# Changing a nanobody against a Por secretion system sorting domain

The target is the Por secretion system C-terminal sorting domain from Kaistella antarctica: MLSNGSSIKSNLIIYRDGNDFVLKSNSKIITGLEVYDASGRLLIQLKPNQKETRIDASAFVNGTYVLRIDQEGTLVTKKIIK

The starting nanobody, numbered sequentially: QVQLVESGGGVVQTGDSLMLSCTVSGHIFSTDAMGWFRQTPRKQREFVAAISPDGLLTIYGNSVKGRFTVSRDNAKNMVYLRMNSLKPEDTAVYFCAVNTDDDVDYSSPEGYAYWGQGTQVTVSS

All structures and shifts in binding here are predictions, not measurements.

## S107->D

Q: What does S107->D, in the binder's CDR3, do to the starting design?

A: Computed binding goes down. Serine hydrogen-bonds to the backbone of target R16, whereas the aspartate design has no reliable pose. A carboxylate cannot donate hydrogen bonds, which may matter here.

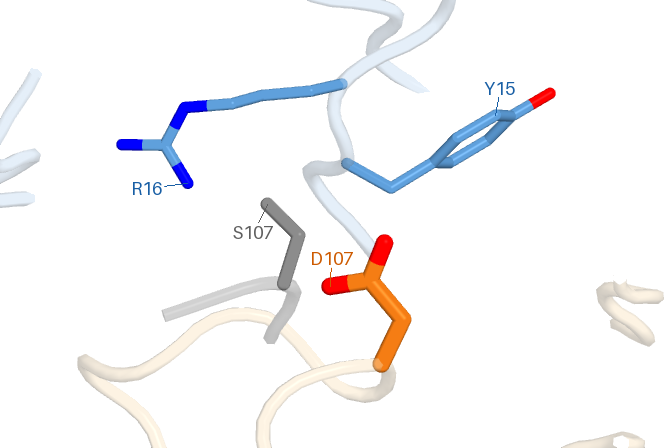
S107->D beside target Y15 and R16, with the old side chain gray, the new one orange and the target blue. Here and below, any dashes link polar atoms that lie close in one sampled model; some don't hold up in repeat predictions, and the text doesn't count them.

## S108->F

Q: How does S108->F, next along CDR3, fare?

A: It is inferior by the score. Serine only grazes target I81, and with phenylalanine the placement becomes uncertain. The ring may be too bulky.

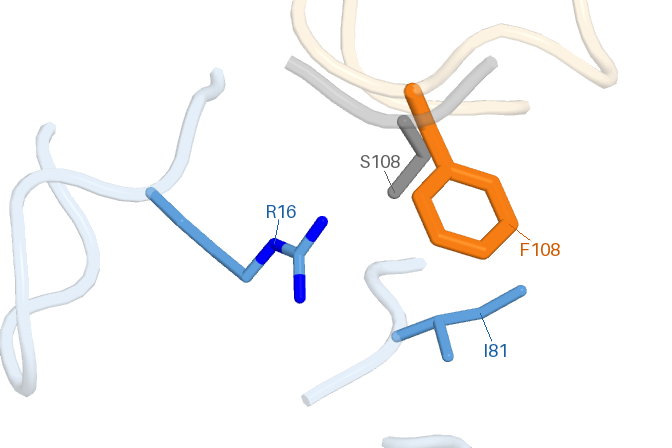
S108->F with target R16 and I81.

## S107->G

Q: What follows from S107->G?

A: Predicted binding is reduced, and no dependable pose emerges. Glycine removes the hydroxyl that bonds to target R16's backbone and may also loosen the loop.

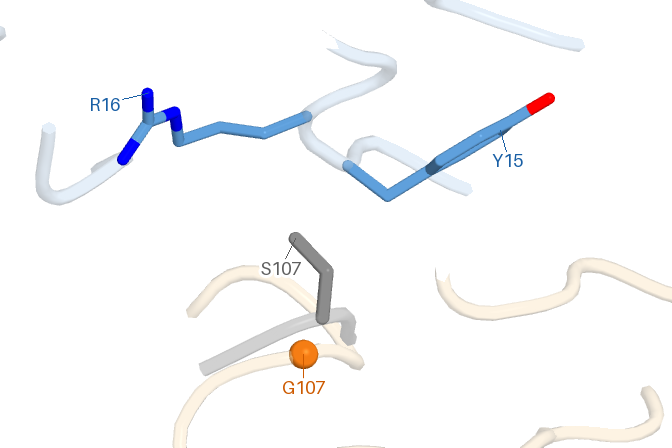
S107->G with target Y15 and R16.

## V104->D/S108->Y

Q: How does the CDR3 pair V104->D/S108->Y compare?

A: It is a poorer predicted binder, without a settled pose. Charge replaces the valine resting against target K79, and a ring again replaces the serine near target I81. Either could be responsible.

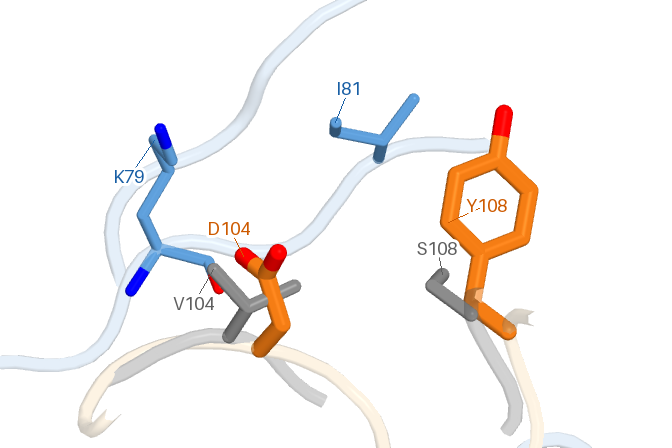
V104->D/S108->Y with target K79 and I81.

## L57->A/I59->Y

Q: In CDR2, what comes of L57->A/I59->Y?

A: Computed binding falls. Leucine lies against target I13, S25 and N26, and isoleucine against target I13 and Y15. Shrinking one and enlarging the other may spoil this largely hydrophobic fit, though the new pose is too uncertain to tell.

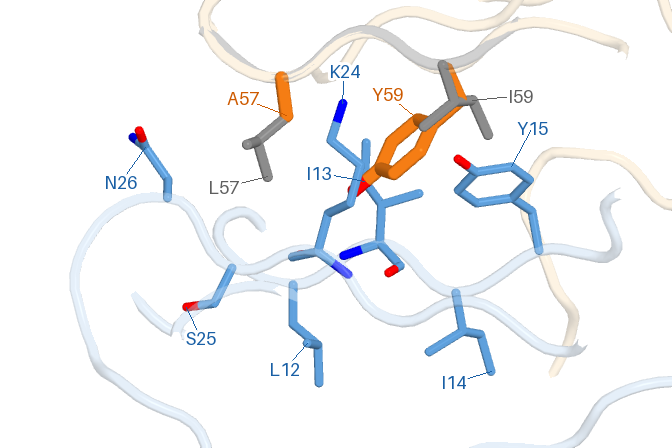
L57->A/I59->Y overlaid on the earlier pose, near target I13, Y15 and N26.

## D103->E/D105->V

Q: What about D103->E/D105->V in CDR3?

A: The pair is expected to reduce affinity and yields no trustworthy pose. Both aspartates pair their backbones with target K79. D105 also contacts target I14 and I80 and hydrogen-bonds to the backbone of I81, which valine's side chain cannot do.

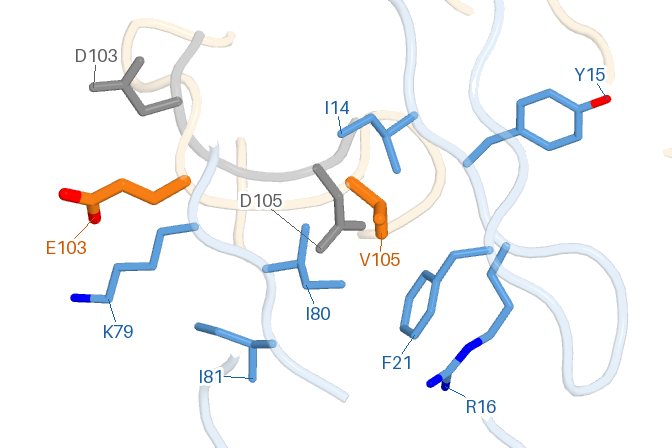
D103->E/D105->V with target I14, K79, I80 and I81.

## S52->T/L57->F

Q: How does the CDR2 pair S52->T/L57->F fare?

A: Predicted binding is improved, making this the incumbent. Threonine sits against target I13, which serine only brushed. Phenylalanine keeps target I13 and N26 and trades S25 for K24. Added nonpolar surface plausibly outweighs losing binder I59's contact with I13 and binder D102's salt bridge to target K78.

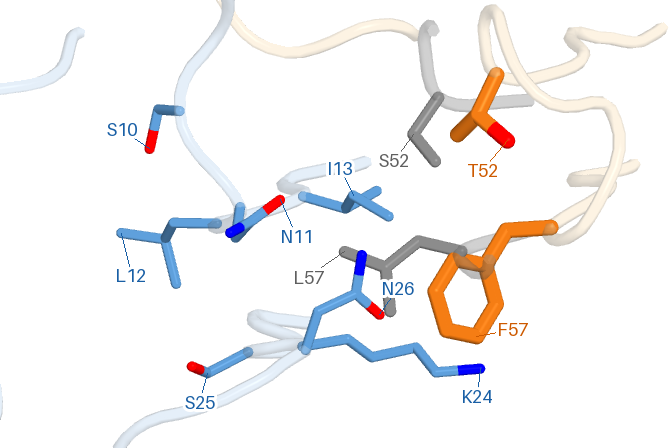
S52->T/L57->F with target I13, K24, S25 and N26.

## T52->D/S107->E

Q: What does T52->D/S107->E do to the incumbent?

A: Computed binding goes down sharply, with no reliable placement. One carboxylate replaces the threonine against hydrophobic target I13, and another the serine bonded to target R16's backbone. Both sites may disfavor charge.

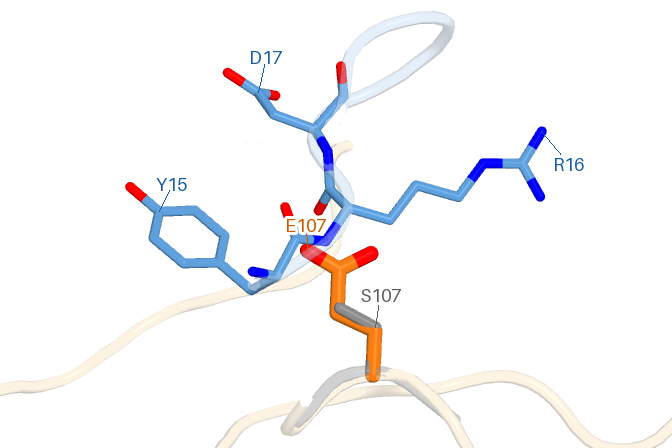
S107->E overlaid on the earlier pose, near target Y15, R16 and D17.

## T52->L/S107->W

Q: And T52->L/S107->W, at the same positions?

A: This is a much poorer predicted binder, and its pose is unresolved. Leucine may crowd target I13, while tryptophan may be too large to reproduce serine's bond to target R16.

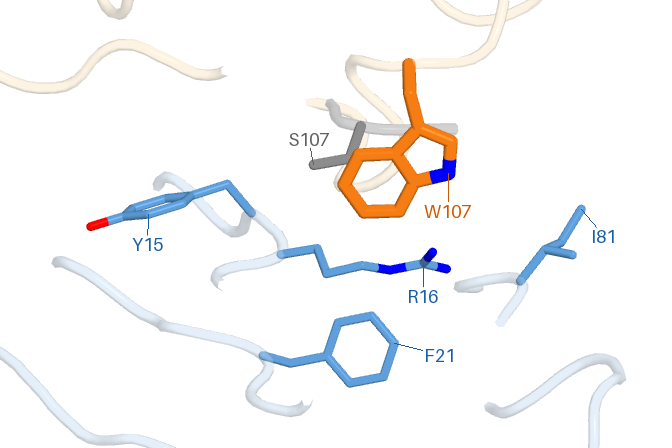
S107->W with target Y15, R16, F21 and I81.

## V104->E/D105->F

Q: What results from V104->E/D105->F?

A: Predicted binding is greatly reduced, and the placement is doubtful. Valine only skims target K79 and I81, but D105 nestles among target I14, F21 and I80. Phenylalanine suits such neighbors chemically, yet cannot keep aspartate's hydrogen bond to the I81 backbone.

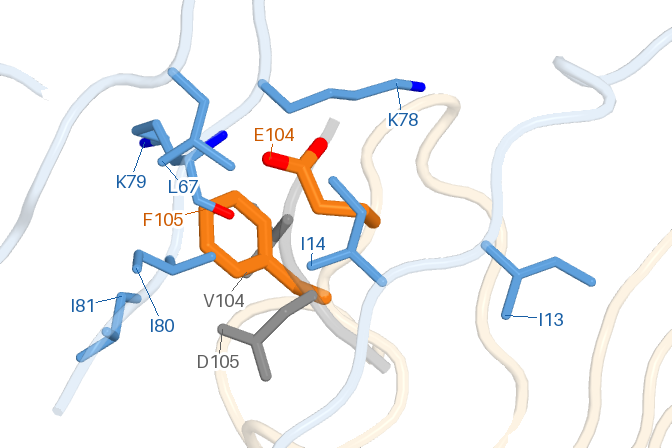
V104->E/D105->F overlaid on the earlier pose, near target I14, K79 and I81.

## F57->Y/D105->E

Q: How do the conservative changes F57->Y/D105->E compare?

A: They are far inferior by the score. Tyrosine gains a hydrogen bond to target N26 but loses K24. Glutamate keeps aspartate's packing and backbone pairing but loses the bond to target I81's backbone, perhaps by being too long. Binder S108 also leaves I81.

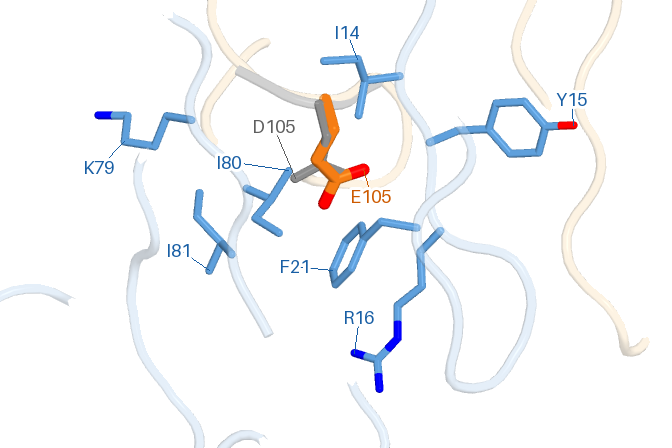
D105->E with target I14, F21, K79 and I81.

## V104->P

Q: What does V104->P do alone?

A: Computed binding drops steeply, and no clear pose remains. Valine's contacts are light, but binder D103 and D105 both pair with target K79's backbone, and a rigid proline between them probably distorts that arrangement.

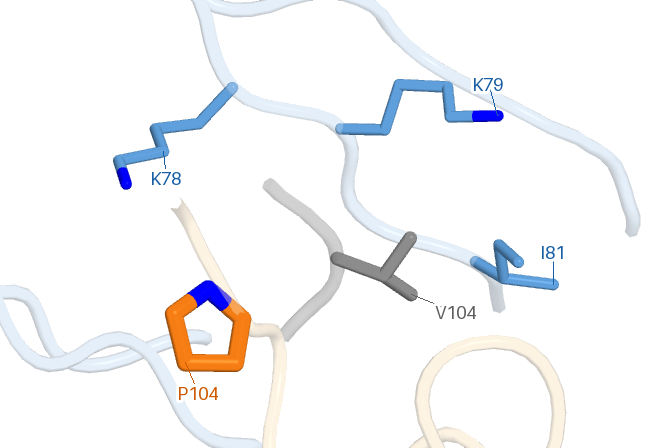
V104->P overlaid on the earlier pose, near target K78, K79 and I81.

## I28->T/A113->G

Q: What is the effect of I28->T/A113->G, in CDR1 and CDR3?

A: The pair is expected to enhance affinity and becomes the incumbent. Neither position consistently touches the target before or after, and binder S107 stops packing against target R16. The contacts do not explain the gain.

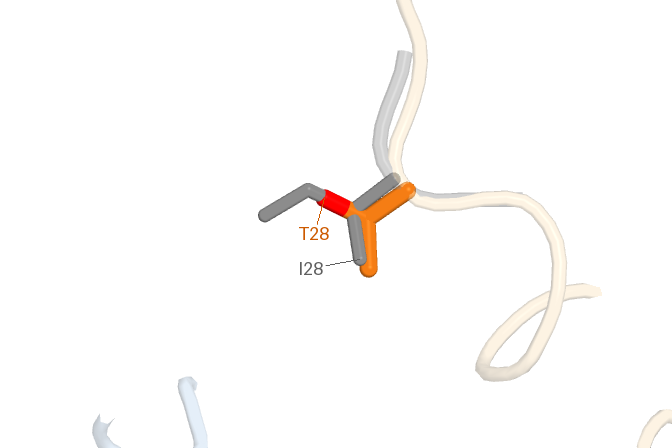
I28->T, with no target residue close enough to draw.

## L56->D

Q: How does L56->D in CDR2 fare?

A: Computed binding goes up greatly, and the change is kept. Neither side chain makes lasting contact here, but the pose shifts. Binder Y106 gains a hydrogen bond to target S10, while binder D105 gains target F21 and loses a salt bridge to R16. The contacts give no clear cause, though negative charge may suit this lysine-rich target.

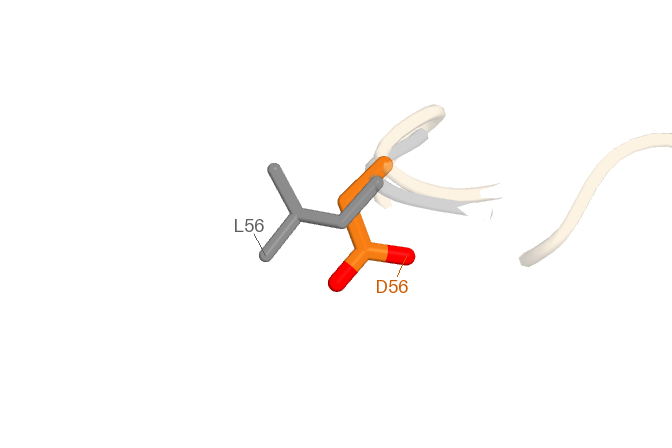
L56->D, with no target residue near enough to show.

## D102->N/D105->I

Q: What comes of D102->N/D105->I in CDR3?

A: Predicted binding is much reduced, with no convincing pose. D102 makes a backbone hydrogen bond with target K78, and asparagine removes a charge beside that lysine. Isoleucine's side chain cannot replace D105's bond to target I81's backbone.

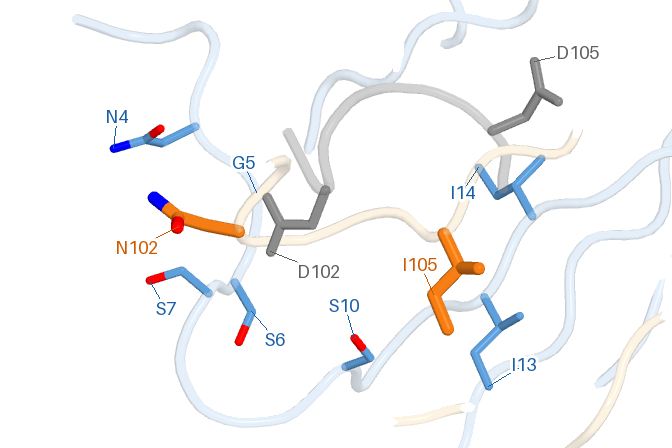
D102->N/D105->I overlaid on the earlier pose, near target S7, S10, I13 and I14.

## V104->I/S107->N

Q: How does V104->I/S107->N compare?

A: It is superior by the score and becomes the incumbent. Isoleucine packs against target I81, which valine only grazed. Asparagine, neutral and polar like serine, keeps the packing and backbone bond with target R16. The pose shifts, restoring binder D105's salt bridge to R16 and binder S108's bond to the I81 backbone. Neither change can be credited alone.

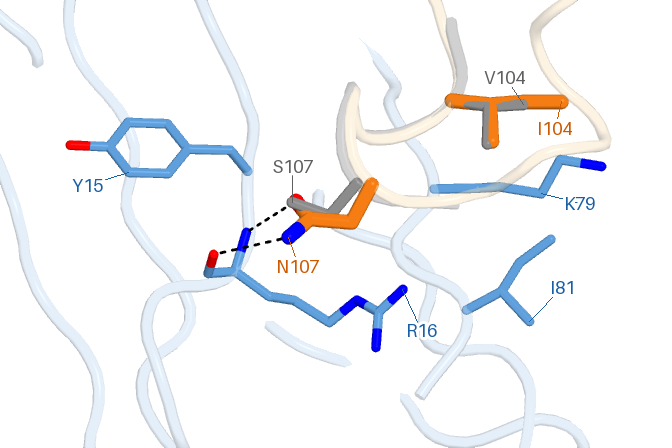
V104->I/S107->N with target Y15, R16, K79 and I81.

## D103->E/D105->F

Q: What does D103->E/D105->F do?

A: Computed binding goes down heavily. In a shifted pose, phenylalanine lies against target I14, Y15, R16, F21 and I80, but both backbone pairings with target K79 vanish. So do the salt bridges to target K78 and R16 and the bond to I81. Extra packing apparently cannot replace this polar network.

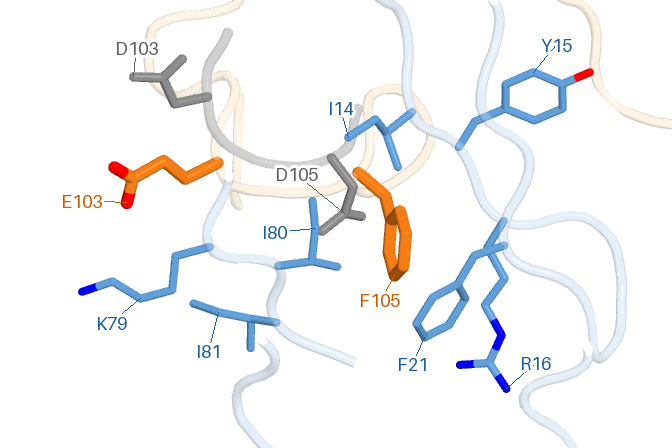
D103->E/D105->F with target I14, R16, F21 and K79.

## I104->T/S108->K

Q: What follows from I104->T/S108->K?

A: It is a far poorer predicted binder, lacking a dependable pose. Threonine offers target I81 less nonpolar surface. Serine hydrogen-bonds to target R16 and the I81 backbone, where a long, positive lysine may be crowded or repelled.

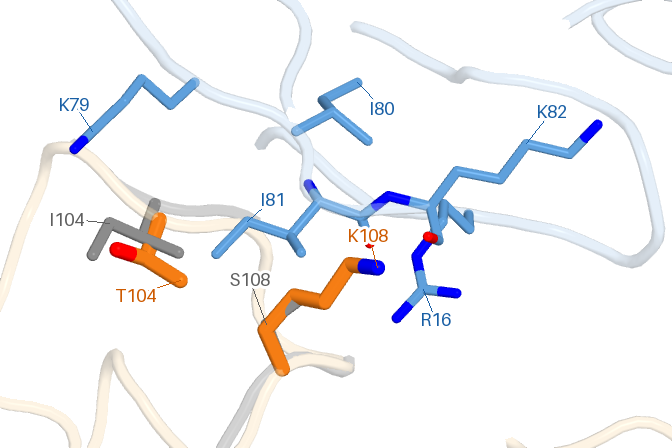
I104->T/S108->K overlaid on the earlier pose, near target R16, K79 and I81.

## What the target wants

The best design carries I28->T/S52->T/L56->D/L57->F/V104->I/S107->N/A113->G and is a far better predicted binder than the start: QVQLVESGGGVVQTGDSLMLSCTVSGHTFSTDAMGWFRQTPRKQREFVAAITPDGDFTIYGNSVKGRFTVSRDNAKNMVYLRMNSLKPEDTAVYFCAVNTDDDIDYNSPEGYGYWGQGTQVTVSS

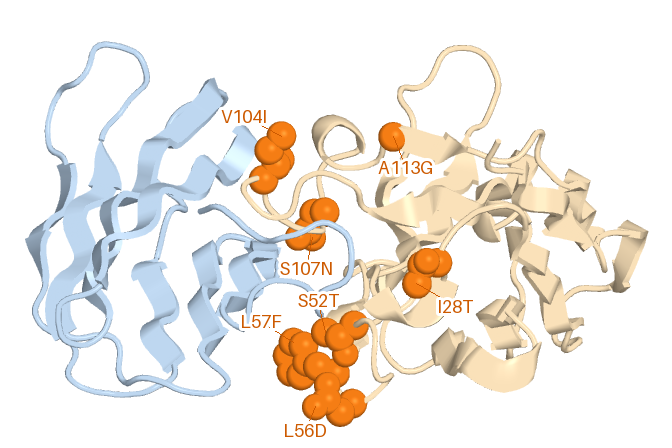
The final complex, with the target pale blue, the binder pale orange and changed side chains as orange spheres.

The predictions favor a CDR3 that pairs with the target's strands, through binder D103 and D105 at target K79 and binder Y106 at target I14. They favor aspartates at 102, 103 and 105 to meet target K78 and R16. Every design replacing D105 scores lower, although each carries another change. Position 104 appears to want a branched hydrophobic side chain against target I81, 107 a compact, neutral hydrogen bonder at R16, and 108 a small serine.

In CDR2, the models favor T52, F57 and I59 over target I13, Y15 and K24, with aspartate at 56, while framework K65 pairs with target D17. They argue against proline at 104, acids or glycine at 107, and bulky side chains at 107 or 108.